The surface we are looking at today is a mostly helical face of a tetratricopeptide repeat protein from Rotaria sp. Silwood1, with a short loop at one end. The binder covering it was a 69-residue minibinder. Every structure and every change in binding I describe was computed, and none was observed in an experiment.

Here is the target, which may be one domain of the protein: MHEKSLAIRLHDLPKNHLDIATSYYNISLVYFKQCDYEKAIEFLNKTLEIELHSFPPNHLNLGKTYDTLAGALYEQGSFKEALENMMKSFKINSIYLSRNHPTIIDNLEKITFMTCRYEQWRRSNEVRERFSEKNNSPE

And here is the starting binder: MSERQKRLIRRLERLVANLAAAVRTGNPRAVAQARRAIAEFIAEFRRDDDDDDDDDDDRRDDDRDDDRR

Predicted starting complex, target first:
Amino acid sequence: MHEKSLAIRLHDLPKNHLDIATSYYNISLVYFKQCDYEKAIEFLNKTLEIELHSFPPNHLNLGKTYDTLAGALYEQGSFKEALENMMKSFKINSIYLSRNHPTIIDNLEKITFMTCRYEQWRRSNEVRERFSEKNNSPE
Amino acid sequence: MSERQKRLIRRLERLVANLAAAVRTGNPRAVAQARRAIAEFIAEFRRDDDDDDDDDDDRRDDDRDDDRR
Repeated sequence: MHEKSLAIRLHDLPKNHLDIATSYYNISLVYFKQCDYEKAIEFLNKTLEIELHSFPPNHLNLGKTYDTLAGALYEQGSFKEALENMMKSFKINSIYLSRNHPTIIDNLEKITFMTCRYEQWRRSNEVRERFSEKNNSPE
Repeated sequence: MSERQKRLIRRLERLVANLAAAVRTGNPRAVAQARRAIAEFIAEFRRDDDDDDDDDDDRRDDDRDDDRR
């Protein structure tokens, strides 16, 4: 169903159209459920490309897309990118959702644990981390 | 986005940066301190604290007043 819908949307609509973005997002969820995070990320990036051209930069759908993308990146082991996308999701969600909304709390908790996971990963790869520091821990 | 929102985002970004720096040092005490600061930030969101200076408990009176001035 989603693949057929995508083909129709690509043919009949501009590539930046929101119907195409919805199809890409749904395809990404299928791959996510199959643990094919590389393909999930590919389709989430396609979703973002259309949404960023179609929506104002703070549209709530972007917050959802960034959250899902962060999850797929985290499962793939791309911890830095996962954290970056979760921060983007939080910034958008915090415009629209109340402070105590479960989504906001979930964003903050994920930001915390993704920060720790990313920095632990960096410490484990100390050669790379050591060369990226100007001095010992200036920040 | 409102000025209050911008201020909260900047506060989170600083807390995250402090946590990242603490983890980089490998000092468990520094990590615990940085995690505690973020937990306090999250607790403010959970309480829906539109009134942090409520004086029902000593929460307001003890929190930061002693070492501010």

The binder's first helix ran along the target from Ser94 to Glu119, and its second lay against Ile105, Leu108 and Thr112. Throughout, residues numbered 87 and above are the target's, and lower numbers are the binder's.

We began with Val23Ala and Asp50Glu, a mutant that was probably looser than the running best, as modelled, and had no reliable pose. Val23, in the first helix, had rested against the target's Cys116, Glu119 and Gln120, while Asp50, in the third, only grazed Arg99. Alanine may have been too short to cover that patch, though the two substitutions were not separated.

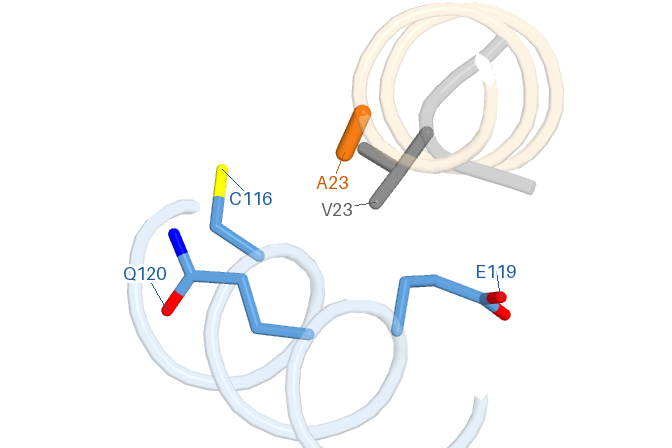
Val23Ala near the target's Cys116, Glu119 and Gln120, with the old side chain gray, the new one orange and target residues blue. These views use one predicted model apiece and draw its polar contacts as dashes; the text counts only contacts that most of the models share.

Relative to the running best, Met1Phe with Phe45Trp made a far poorer predicted binder, again without a trustworthy pose. Met1 had only brushed Ile95, but Phe45, in the second helix, had sat among the target's Phe90, Arg99, Ile104 and Leu108. Tryptophan may have been too bulky there. We stayed with the starting design.

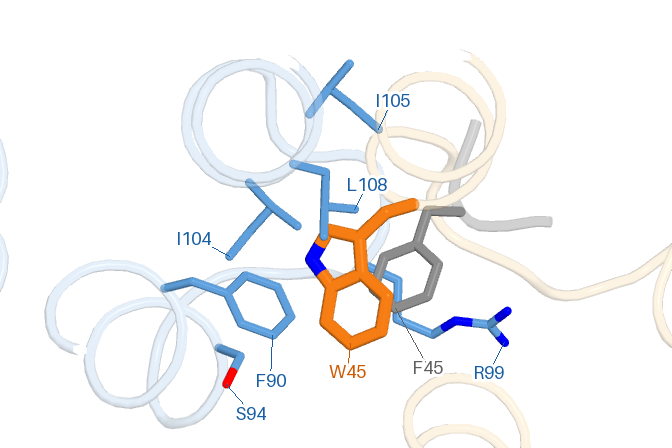
Phe45Trp laid onto the earlier design's pose, near the target's Phe90, Arg99, Ile104 and Leu108.

After Phe45Val, the binder was predicted to bind tighter. Valine gave up Phe90 and Ile104, kept Arg99 and Leu108, and reached Ile105. Meanwhile the binder's Ile9 picked up Phe90, and Gln5 met Ile95. My inference is that removing the ring let the first helix settle against the target. This mutant became the running best.

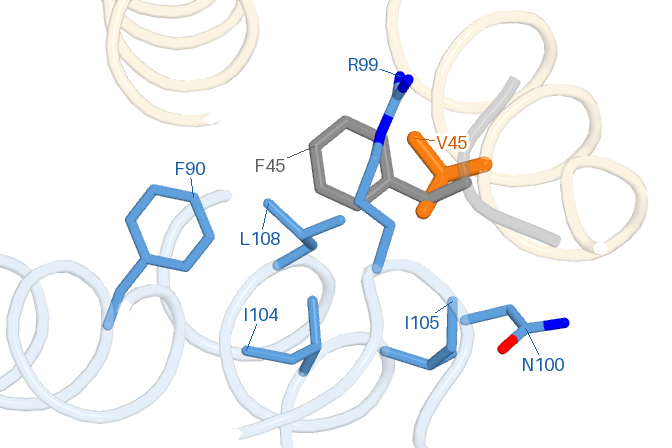
Phe45Val with the target's Phe90, Arg99, Ile104, Ile105 and Leu108.

With Leu12Phe and Asp48Glu, predicted binding improved greatly. In the first helix, Phe12 kept leucine's contacts with Phe90 and Leu108 and exchanged Met87 for Ile111, which the binder's Val16 now touched too. In the binder's loop, residue 48 traded a salt bridge with Arg99 for a hydrogen bond to Asn100. A broad ring plausibly filled that hydrophobic patch better, although this mutant alone could not apportion the credit. Both substitutions were carried forward.

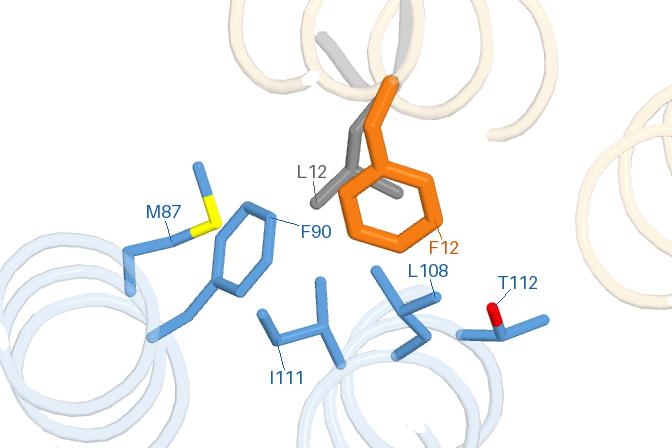
Leu12Phe among the target's Met87, Phe90, Leu108, Ile111 and Thr112.

When we put in Glu48Ser, computed affinity held. Glutamate's hydrogen bond to Asn100 gave way to one involving backbone, so the long acidic side chain appeared dispensable. That also pointed to Phe12 as the likelier source of the previous gain. The running best kept Glu48.

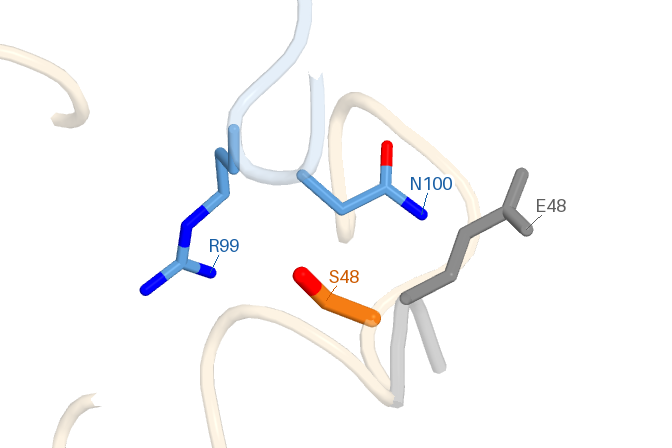
Glu48Ser beside the target's Arg99 and Asn100.

Ile9Tyr with Asp50Asn was probably indistinguishable from the running best in the model. Tyrosine stayed on Phe90 but moved from Lys91 to Ser94, and Asn50 just reached Asn100. The binder's Glu13 lost its salt bridge to Lys91, while Glu48 and Asp52 formed salt bridges with Arg99. Those changes may have cancelled, and neither substitution was kept.

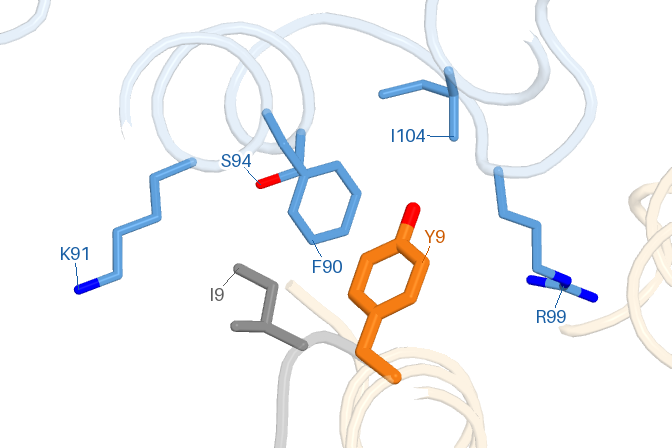
Ile9Tyr near the target's Phe90, Lys91 and Ser94.

Ile9Val on its own made an equivalent predicted binder. Valine lay against Phe90 and Lys91 just as isoleucine had, suggesting that the extra carbon contributed little. The running best stood.

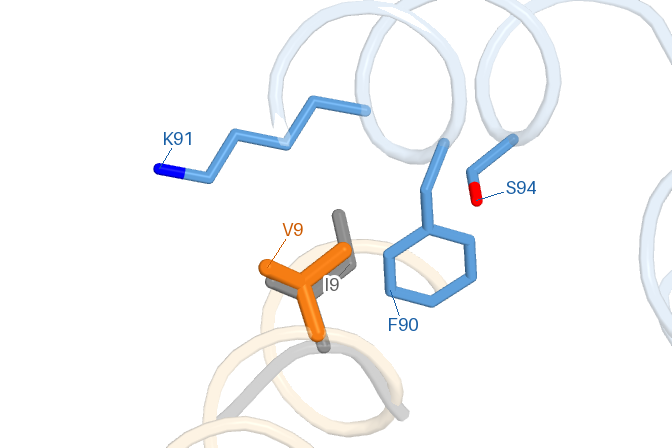
Ile9Val with the target's Phe90, Lys91 and Ser94.

After Gln5Glu and Phe12Leu, the binder was expected to bind far more loosely, and it could not be placed with confidence. Gln5 had rested on Ser94, and Phe12 on Phe90, Leu108 and Ile111. Losing the ring was a plausible cause, but the new charge at position 5 could also have mattered.

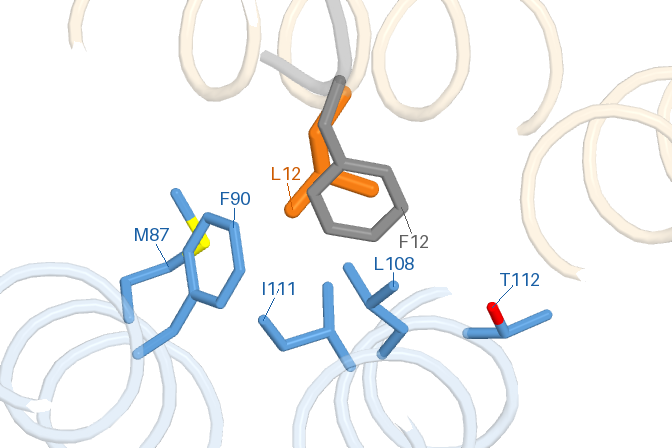
Phe12Leu among the target's Met87, Phe90, Leu108, Ile111 and Thr112.

With Phe12Tyr and Glu48Gln, predicted binding dropped sharply. Tyrosine kept the ring's packing and added hydrogen bonds to Thr112 and the backbone of Leu108, while Gln48 bonded to Arg99 in place of Asn100. However, the binder's Phe41 and Val45 both came off Leu108. Since position 48 had tolerated serine, I suspect the hydroxyl, which is costly to bury and may have displaced its neighbors. More hydrogen bonds did not mean a better design.

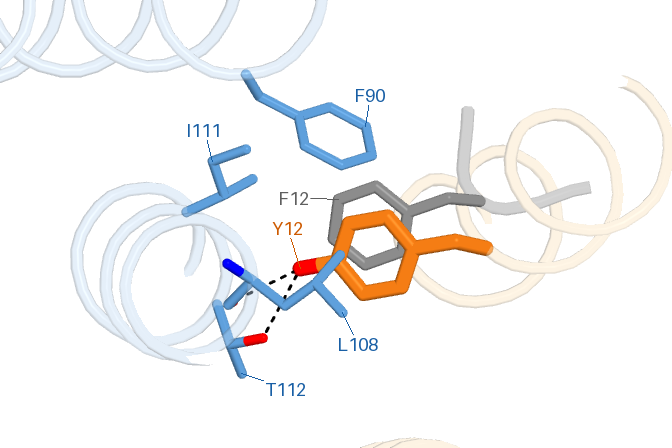
Phe12Tyr with the target's Phe90, Leu108, Ile111 and Thr112.

When we put in Gln5His, modelled affinity stayed about level. Histidine rested on Ser94, as glutamine had, and hydrogen bonded to its backbone. Either polar side chain seemed to suit this spot near the start of the helix, and Gln5 remained.

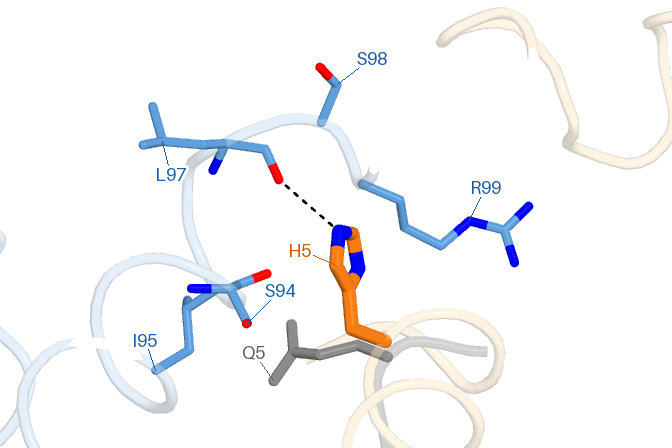
Gln5His near the target's Ser94, Ile95, Leu97 and Arg99.

Leu8Met with Val45Leu was probably tighter than the running best, by prediction. Leu8, in the first helix, had hardly reached Phe90 and Arg99, whereas methionine lay against both. Leu45 kept Arg99 and Ile105 but left Leu108. The binder's Arg4, Gln5 and Glu48 also made new contacts with Arg99. An arginine offers a long hydrocarbon stem as well as a charge, and enclosing it may have been the benefit. The pair went forward together, with neither isolated.

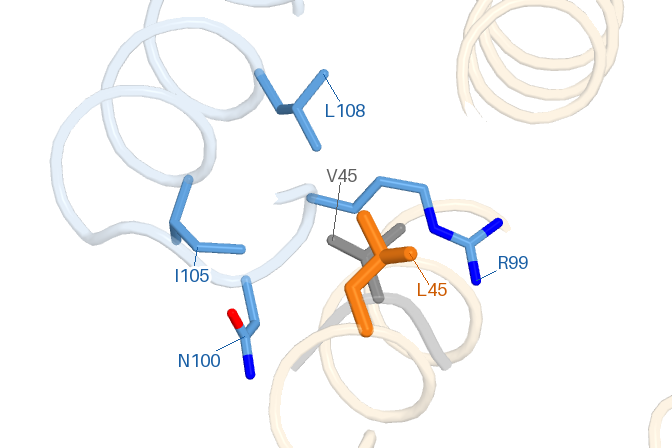
Val45Leu with the target's Arg99, Asn100, Ile105 and Leu108.

Relative to this new running best, Met1Tyr with Phe12Met made a poorer predicted binder. Tyr1 kept Ile95 and added packing and a backbone hydrogen bond at Lys91. Met12 touched the same Phe90, Leu108 and Ile111 as before, so the contacts did not explain the loss. Perhaps a flexible chain filled that space less well than a rigid ring.

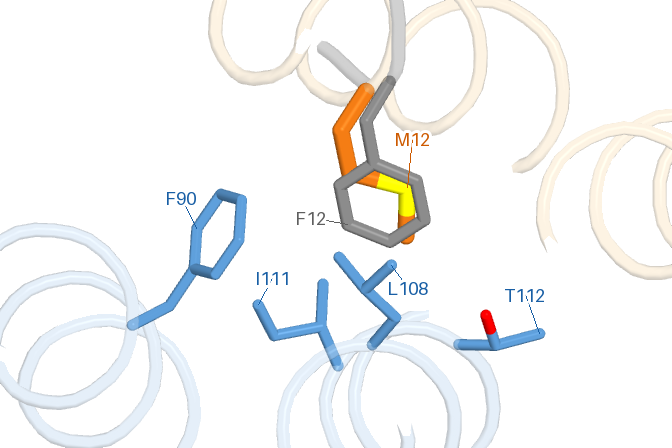
Phe12Met among the target's Phe90, Leu108, Ile111 and Thr112.

After Arg24Lys, the binder was expected to bind much as before. At the far end of the first helix, lysine lost arginine's salt bridge to Glu119, stayed close to the positive Arg122, and gained a backbone hydrogen bond with Arg123. That salt bridge apparently was not essential, but the running best was unchanged.

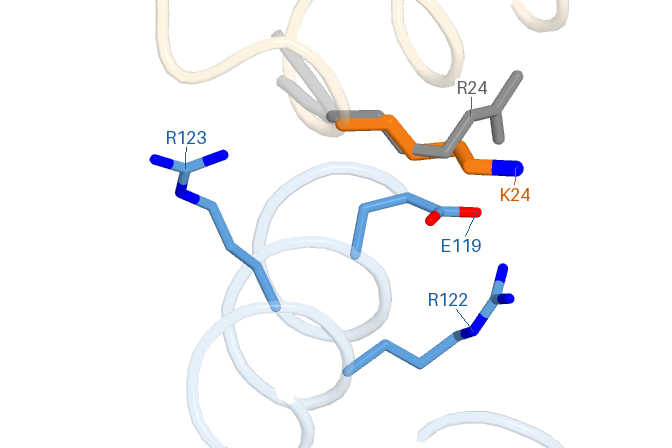
Arg24Lys near the target's Glu119, Arg122 and Arg123.

With Ile9Val and Phe12Leu, predicted binding was greatly reduced. Val9 kept Phe90 and Lys91, but Leu12 fell short of Ile111, and the binder's Arg4 and Gln5 each lost a contact with Arg99. Because Ile9Val had been neutral in an earlier background, the missing ring was the likely cause.

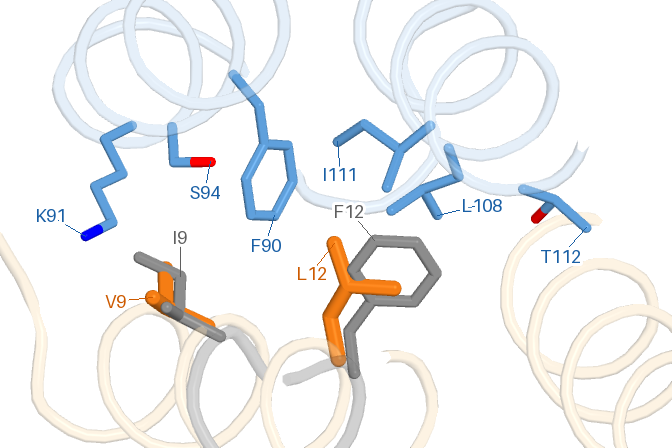
Phe12Leu and Ile9Val with the target's Phe90, Lys91, Leu108 and Ile111.

When we put in Leu19Ser and Ile38Asn, computed affinity fell steeply. Leu19, in the first helix, had spanned Thr112, Thr115 and Cys116, whereas serine only grazed Cys116. Asn38, in the second helix, still met Thr112. Together the substitutions presumably stripped the nonpolar cover from this stretch of target helix, and they may have weakened the binder's own core.

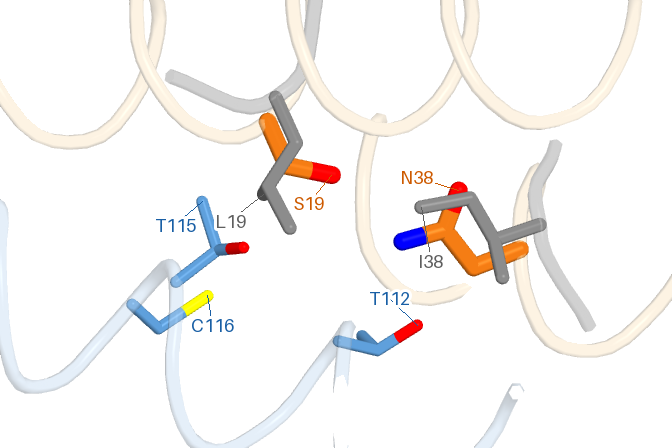
Leu19Ser and Ile38Asn facing the target's Thr112, Thr115 and Cys116.

Arg4Lys with Asp50Glu was probably no different from the running best, as modelled. Lys4 still lay against Arg99, without the backbone hydrogen bond or the close approach of like charges, and Glu50 lost aspartate's hydrogen bond to Asn100. These peripheral bonds seemed to count for little, which made Val23Ala the likelier culprit in our first mutant. Neither substitution was adopted.

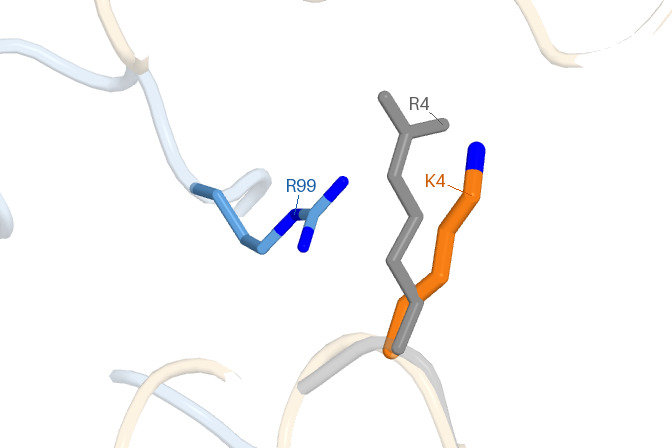
Arg4Lys beside the target's Arg99.

Relative to the running best, Arg4His with Leu19Asp made a much poorer predicted binder. His4 still packed against Arg99 and hydrogen bonded to it. Asp19, however, lost Thr115 and Cys116 and scarcely reached Thr112. As with serine, a short polar side chain seemed unable to do leucine's job, although position 19 was never changed alone.

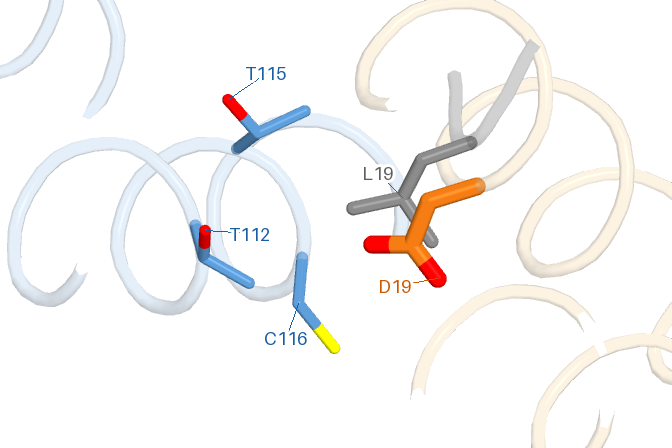
Leu19Asp facing the target's Thr112, Thr115 and Cys116.

The best design overall was therefore the mutant that introduced Leu8Met and Val45Leu. It differed from the start by Leu8Met, Leu12Phe, Phe45Leu and Asp48Glu, had a confidently modelled interface, and was predicted to bind far better.

Here is its sequence: MSERQKRMIRRFERLVANLAAAVRTGNPRAVAQARRAIAEFIAELRREDDDDDDDDDDRRDDDRDDDRR

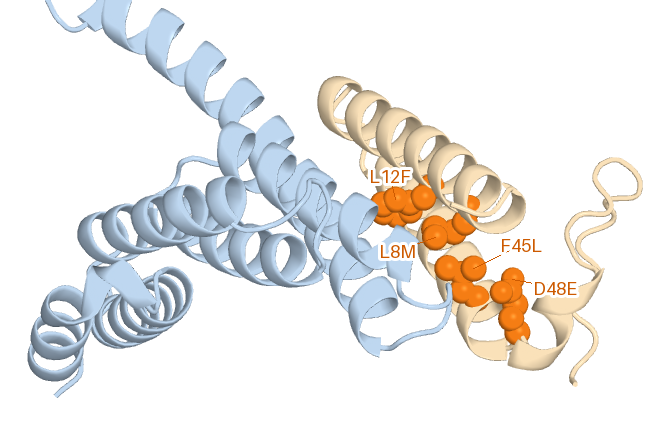
The final complex, with the target pale blue, the binder pale orange and the side chains that differ from the start as orange spheres.

So what did this target want? The predictions favored phenylalanine at binder position 12, against the target's Phe90, Leu108 and Ile111, and every mutant replacing it with leucine, methionine or tyrosine fared worse. They favored an aliphatic side chain over an aromatic one at 45, with Leu45 and Met8 together flanking the target's Arg99. Further along, they favored keeping Leu19, Val23 and Ile38 as nonpolar cover from Thr112 to Gln120, though that evidence came from paired substitutions.

Binder positions 4, 5, 9, 24, 48 and 50 each accepted some change, and trading polar contacts there made little predicted difference. What the predictions disfavored was a large ring at 45, a hydroxyl on the ring at 12, and small or polar side chains where the binder needed well-fitted hydrophobic packing.